The target is a fibronectin-binding protein from Rhodobacterales.

Target sequence: MATLATAGQAHDSQILDIAGQYTAQGRHPDGRAYTGPVEIFQQGSEVEIYWSIDGHSYQGRGNVQGRIVTVNWGAATPIVYVVTGRELHGTWDSGTGLERLIPR

Starting nanobody, numbered sequentially along the chain: QLQLQESGPGLVKPSETLSLTCTVSGGSVISDFTVSSWIRQPPGKGLEWIGHIYSRGYTRYNPSLENRVTISVDTSKNQFSLKLSSVTAADTAVYYCAREDFGTYGEPSFDYRGQGTLVTVSS

Modelled complex:
Amino acid sequence: MATLATAGQAHDSQILDIAGQYTAQGRHPDGRAYTGPVEIFQQGSEVEIYWSIDGHSYQGRGNVQGRIVTVNWGAATPIVYVVTGRELHGTWDSGTGLERLIPR
Amino acid sequence: QLQLQESGPGLVKPSETLSLTCTVSGGSVISDFTVSSWIRQPPGKGLEWIGHIYSRGYTRYNPSLENRVTISVDTSKNQFSLKLSSVTAADTAVYYCAREDFGTYGEPSFDYRGQGTLVTVSS
């Protein structure tokens, strides 16, 4: 029988660990598909993300809050991911760009 | 104009530690969102990634080498370094340092590579 943890005593288990190597599969706002490697580093709730997409390298910083990861990468609006299983599923450019991060 | 130059001994004895430095000129060795790498090419073979270090100190190493590799940064000398322990003849290669500066949205990224230095592991 599983023991329920109280919210105040489960701090470390409440911050999802999403650090690691991923492959991005996404769609630009104009509909073109893209793919490339992604690295996520994490310290507590803070993350640092590096993308290498189509010969371009991008970086961003963000936070994990529950299953939501909000990333500032220099655009006017952030990338927002939802953690689903071991994948991250997100939108960028105000919802017109799509991206799926698949663990490697 | 940012430039990279490898330096270190060209001859290393088996079982010893290979130690190389990459001196950065025309810019800072630590800059926001910089990735600094070591790559090698054994004679007659393709390029092999050794590892890299991010500007905030995170490291990633080639799994085949990770037990023997340390990459570090010395900001006082504007250098980053490779140490590869317990070398054998299989570690004979041309060693290159490289750097990538990642950009934000709408900005380009940049790549830099040194000229390479031959390291021979021999008795």

All structures and binding outcomes described here are computed predictions, and none has been measured.

## Trial 1: G103N

G103N, in CDR3, is predicted to destabilize the complex, so the starting design remains the current lead. The backbone of G103 hydrogen-bonds to the backbone of target strand residues S57 and Q59. With asparagine, the nanobody cannot be placed reliably. Such close pairing may need glycine's flexibility or its lack of a side chain.

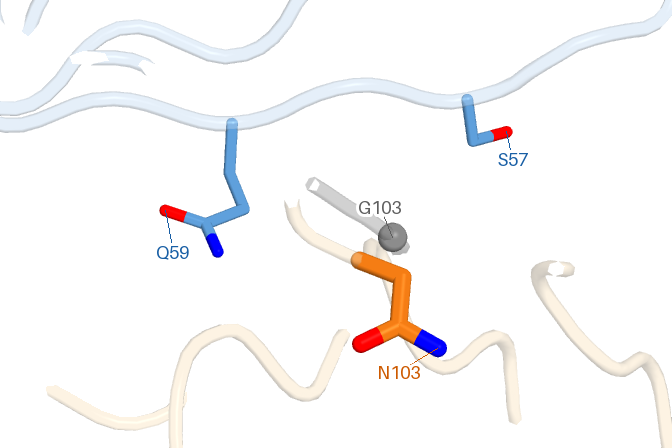
G103N beside target S57 and Q59, with the old residue in gray, the new one in orange and the target's residues in blue. Only one of the repeated predictions is pictured each time, with dashes for its possible hydrogen bonds; a bond that most other predictions lack is treated as absent in the text.

## Trial 2: Y58R

Y58R, in CDR2, leaves predicted affinity about the same and is not kept. The tyrosine rests against target F41. The arginine touches F41 and Y50, hydrogen-bonds to Y50 and forms a salt bridge with target E48. However, the nanobody sits in a different pose, so these contacts belong to another arrangement and do not simply add to the old interface.

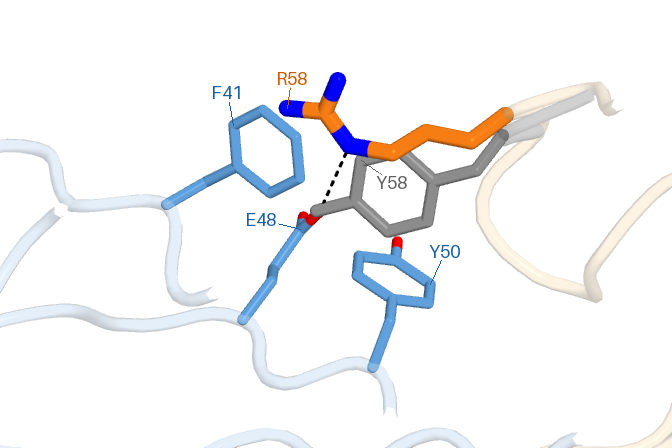
Y58R with target F41, E48 and Y50, the old binder laid onto the new pose.

## Trial 3: F102M

Predicted affinity falls with F102M in CDR3, and phenylalanine stays. Its ring lies against target Y50 and the strand from S57 to Q59, whereas the methionine variant has no dependable pose. Methionine is also hydrophobic, but its flexible chain probably substitutes poorly for a flat, rigid ring.

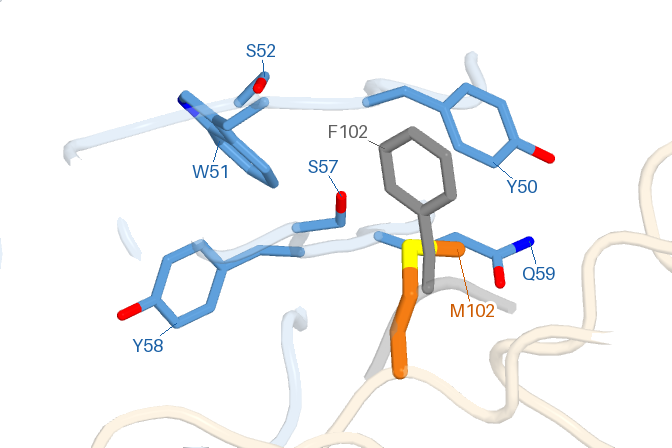
F102M among target Y50, S57, Y58 and Q59.

## Trial 4: Y105K

The CDR3 mutation Y105K is predicted to destabilize the complex and is dropped. Y105 contacts the target loop of W73, G74 and A75, and its backbone hydrogen-bonds to that of W73. Lysine leaves the binding mode uncertain. A long, charged side chain may be hard to accommodate against these uncharged residues.

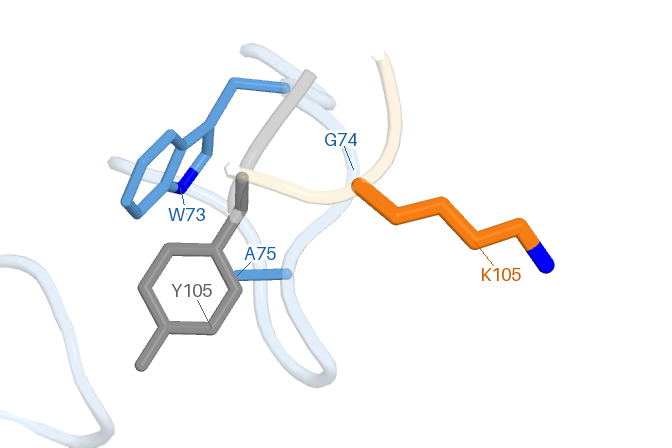
Y105K next to target W73, G74 and A75.

## Trial 5: F33T

With F33T in CDR1, predicted affinity falls, and the current lead is unchanged. F33 spans target E48, Y50, Q59 and R61, where it can meet an aromatic ring and the carbon stems of long polar side chains. The threonine variant yields no convincing complex, perhaps because a short, branched residue covers too little of this patch.

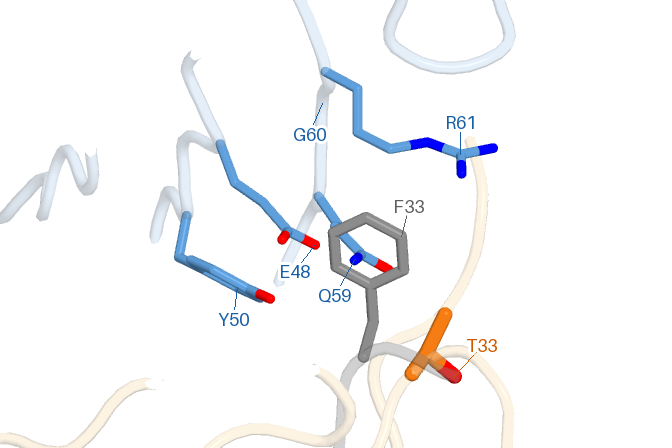
F33T with target E48, Y50, Q59 and R61.

## Trial 6: Y105A

With Y105A in CDR3, predicted affinity rises sharply, and this variant becomes the current lead. Alanine keeps the backbone hydrogen bond to target W73 and still touches W73, G74 and A75, so those contacts do not require the ring. Elsewhere, binder S55 gains a hydrogen bond to target Y50, and binder T104 meets target Q59. Binder R56 and R60 lose their packing against target E48 and F41, respectively. A plausible reading is that the small side chain fits the loop more easily and lets the rest of the nanobody settle.

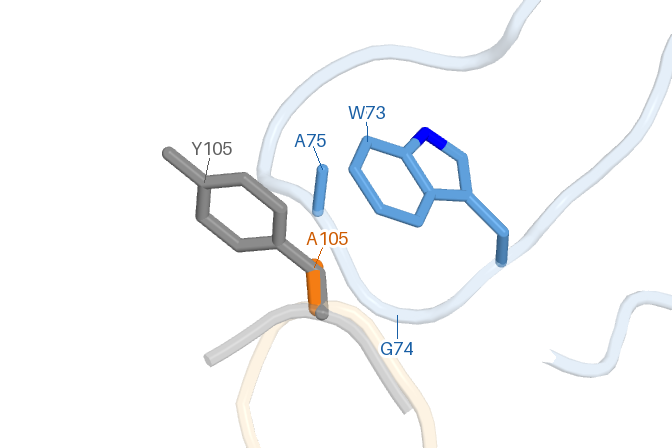
Y105A next to target W73, G74 and A75.

## Trial 7: Y54F

Y54F, in CDR2, is predicted to destabilize the complex relative to the Y105A design, so tyrosine is retained. Either ring contacts target E39, F41 and Y50, and the variant even restores packing between binder R56 and target E48. The contacts do not explain the loss, although the hydroxyl may suit the polar surroundings of E39.

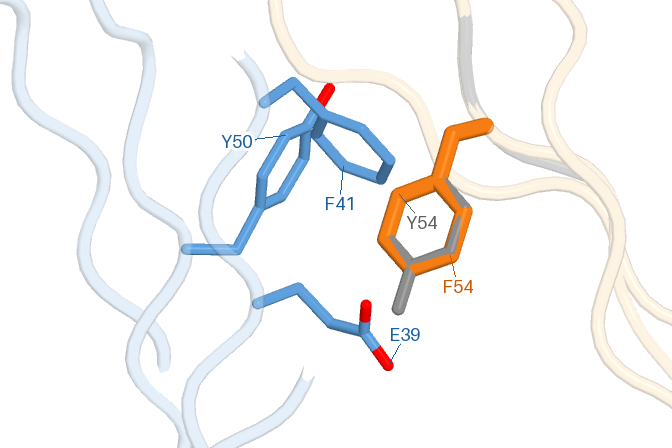
Y54F with target E39, F41 and Y50.

## Trial 8: E100T

E100T, in CDR3, is predicted to stabilize the complex and joins Y105A in the current lead. The glutamate hydrogen-bonds to target S57, while threonine only grazes that residue, so no new contact accounts for the gain. Partly burying a charge means stripping water from it, and that cost may exceed what the hydrogen bond returns.

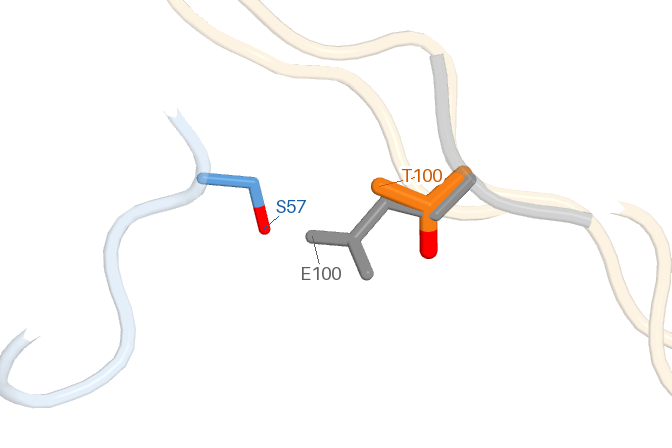
E100T beside target S57.

## Trial 9: A105I

Predicted affinity falls steeply when A105I is added to the Y105A/E100T design, and alanine stays. Isoleucine preserves the backbone hydrogen bond to target W73 and the contacts from W73 to A75, while binder T104 now also touches W73. The contacts alone give no reason for the drop. A bulky, beta-branched residue may strain the fit of CDR3 against this loop.

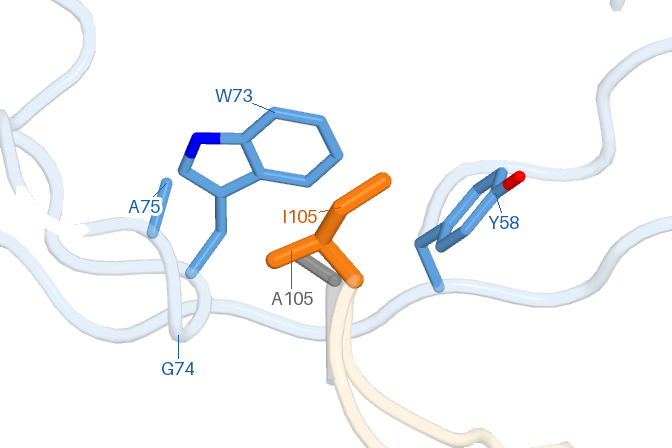
A105I with target Y58, W73, G74 and A75.

## Trial 10: T34S

The CDR1 mutation T34S makes little difference to predicted affinity and is not carried forward. Both threonine and serine merely brush target Y50, which suggests that the methyl group contributes little. Binder D32 comes near the similarly charged target E48, with no evident net penalty.

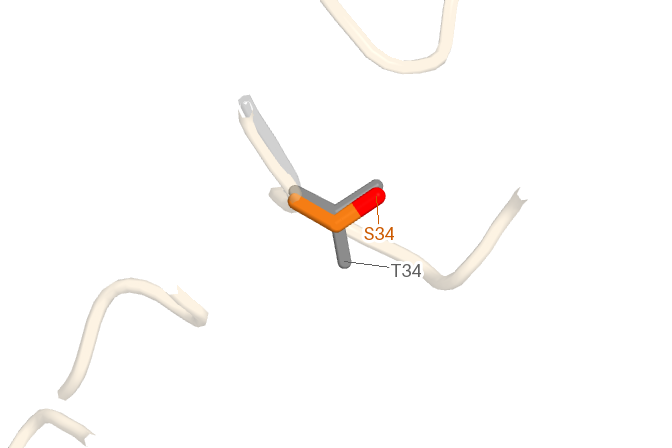
T34S, with no target residue close enough to be drawn.

## Trial 11: A105P

A105P, in CDR3, is predicted to destabilize the complex greatly and is set aside. Proline still touches target W73 and G74, but the contact with A75 and the backbone hydrogen bond to W73 disappear. A new contact between binder T104 and target G74 does not compensate. Proline has no amide hydrogen and restricts the backbone, either of which could break the pairing with W73.

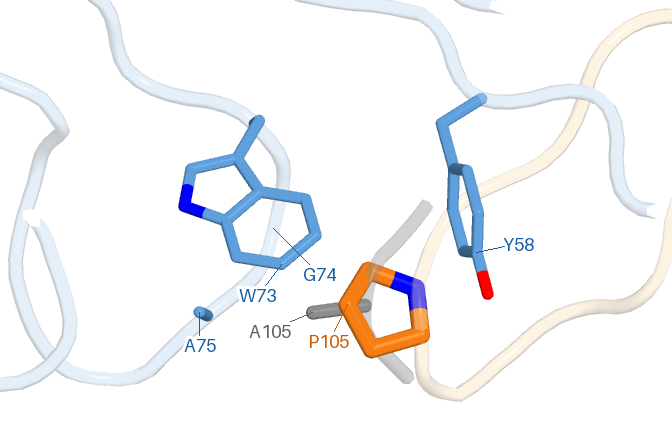
A105P with target Y58, W73, G74 and A75.

## Trial 12: F33L

F33L in CDR1 brings a large fall in predicted affinity, leaving the current lead in place. Where phenylalanine reaches target E48, Y50, Q59 and R61, leucine retains only Q59, and binder T104 loses its own contact with Q59. Together with F33T, this suggests that the site needs the breadth of an aromatic ring as well as hydrophobicity.

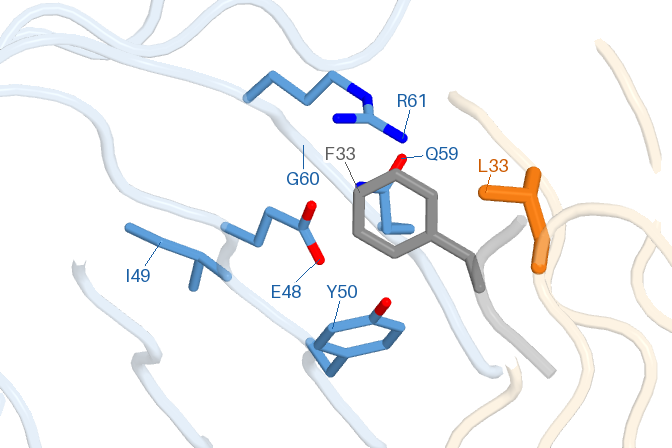
F33L among target E48, Y50, Q59 and R61.

## Trial 13: R56D

The charge reversal R56D, in CDR2, is predicted to destabilize the complex severely and is discarded. In the current lead, R56 lies against target E48 and forms a salt bridge with it, despite being near the positive target R61. With aspartate, no trustworthy pose emerges. Losing the salt bridge and facing E48 with another acid probably outweighs any relief of repulsion from R61.

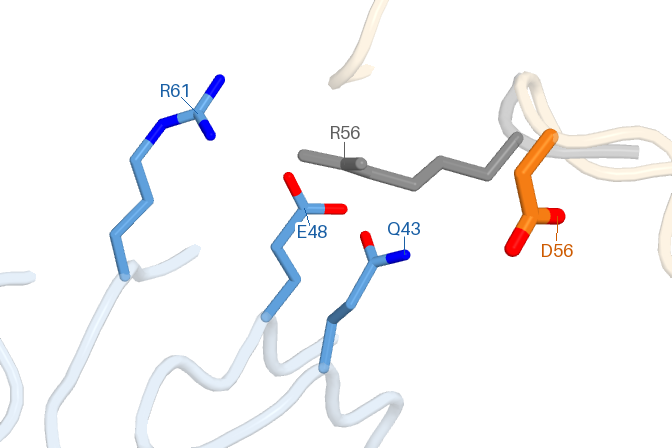
R56D with target Q43, E48 and R61, the variant laid onto the earlier design's pose.

## Trial 14: R60A

Predicted affinity falls a long way with R60A in CDR2, so arginine is kept. R60 touches target Q21 and makes a salt bridge with target E39, whereas alanine has no persistent contact with the target. The position appears to need a side chain with the reach and positive charge to engage E39, though this mutation removes both at once.

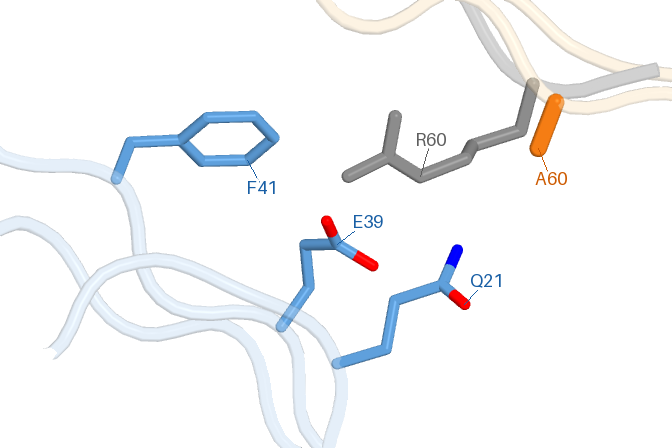
R60A with target Q21, E39 and F41.

## Trial 15: Y58R

When Y58R is made in CDR2 of the Y105A/E100T design, predicted affinity falls sharply, and tyrosine remains. Its ring leans on target F41, while the arginine variant cannot be positioned with confidence. The same mutation is roughly neutral in trial 2, where the pose changes. That alternative may be unavailable with the altered CDR3, and the comparison is now against a design with higher predicted affinity. A mutation's effect depends on the sequence that receives it.

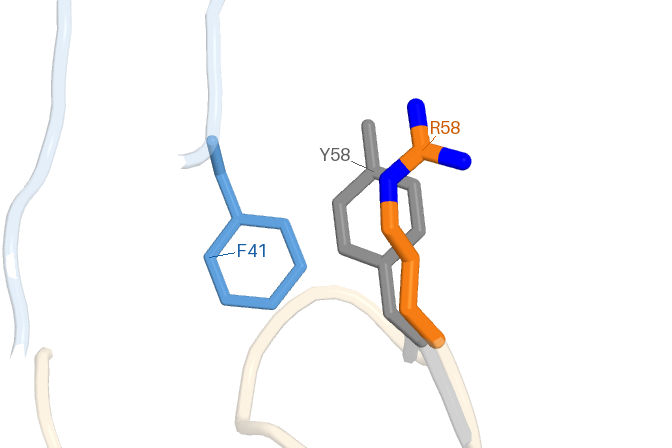
Y58R beside target F41, the variant laid onto the earlier design's pose.

## Trial 16: F102D

F102D, in CDR3, is predicted to destabilize the complex strongly and is not adopted. It removes the ring that sits against target Y50, S57, Y58 and Q59, and the resulting binding mode is unresolved. Aspartate offers little nonpolar surface, and its charge would probably find no partner among those residues.

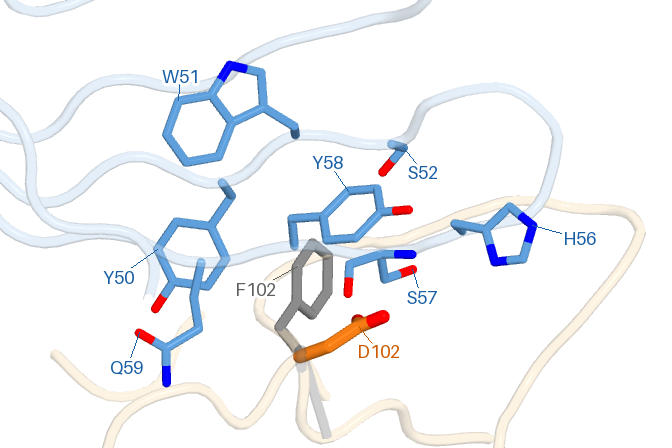
F102D with target Y50, S57, Y58 and Q59, the variant laid onto the earlier design's pose.

## Trial 17: F102L

With F102L in CDR3, predicted affinity falls heavily, and the current lead holds. Leucine touches target Y50, S57, Y58 and Q59, just as phenylalanine does, but the surroundings change. Binder V35, Y54 and T104 lose contact with target Y50, E39 and Q59, respectively, while binder R60 gains packing against E39. Considered alongside methionine and aspartate, leucine suggests that the flat ring helps seat all three CDRs.

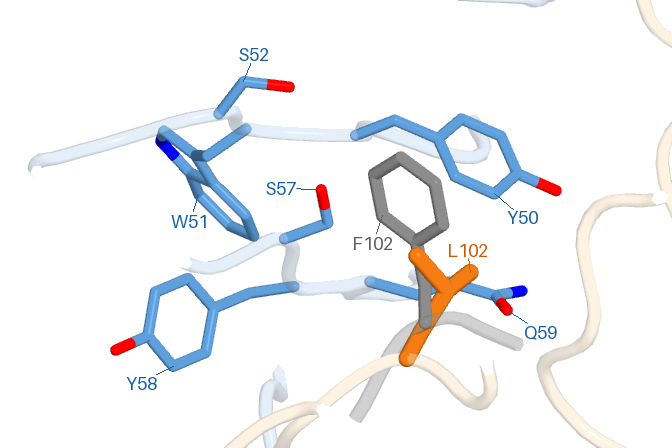
F102L among target Y50, S57, Y58 and Q59.

## Trial 18: T104F

The CDR3 mutation T104F is predicted to destabilize the complex, so threonine stays. T104 touches target Q59, and phenylalanine extends that reach to W73 and G74. Meanwhile, binder F102 exchanges its packing against Q59 for a backbone hydrogen bond to it. The added ring may shift F102 enough to cancel the benefit of a wider footprint.

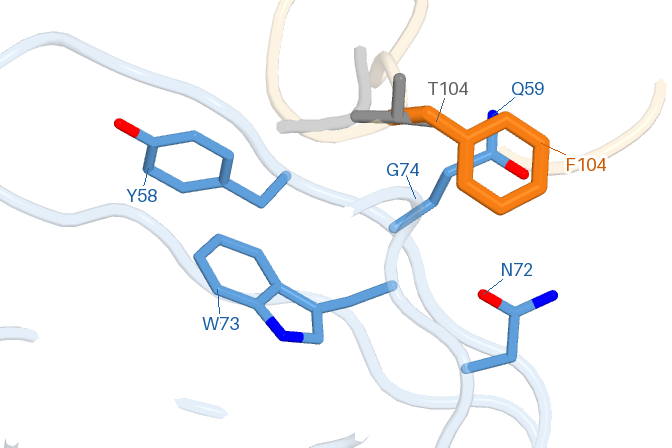
T104F with target Q59, W73 and G74.

## The best design and what the target favors

The best design overall is E100T/Y105A, with predicted affinity far above that of the start and a confidently modelled interface.

Its sequence: QLQLQESGPGLVKPSETLSLTCTVSGGSVISDFTVSSWIRQPPGKGLEWIGHIYSRGYTRYNPSLENRVTISVDTSKNQFSLKLSSVTAADTAVYYCARTDFGTAGEPSFDYRGQGTLVTVSS

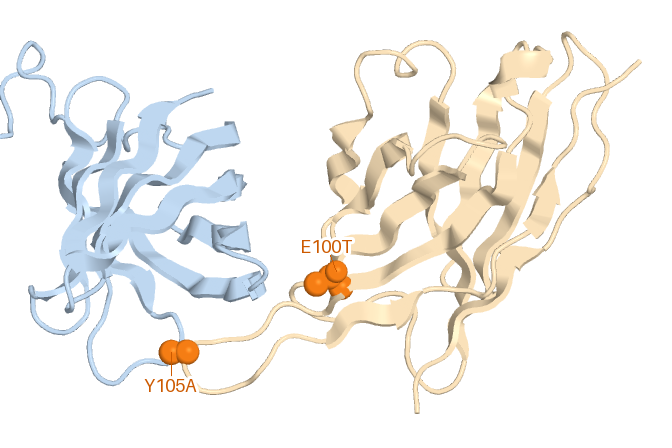
The whole final complex, with the target in pale blue, the binder in pale orange and the side chains changed by E100T/Y105A as orange spheres.

The predictions favor a binder that lays aromatic rings across the target's strands. Binder F33 and F102 both engage target Y50 and Q59, and neither is well replaced by the aliphatic or polar residues tried. Binder Y54 and Y58 cover target F41. Tyrosine is preferred to phenylalanine at 54, and arginine at 58 is at best neutral.

Long, positive side chains are favored at binder positions 56 and 60, where arginines pair with target E48 and E39. An acid at 56 or alanine at 60 carries a large predicted cost. Binder D32 also pairs with target R61, although no mutation tests its contribution.

In CDR3, the predictions favor compact residues around F102 and intact backbone hydrogen bonds. That means glycine at 103 against target S57 and Q59, threonine over phenylalanine at 104, and alanine at 105 against the target's W73 loop, where bulky residues and proline are best avoided. At binder position 100, neutral threonine is preferred to glutamate, even at the price of a hydrogen bond.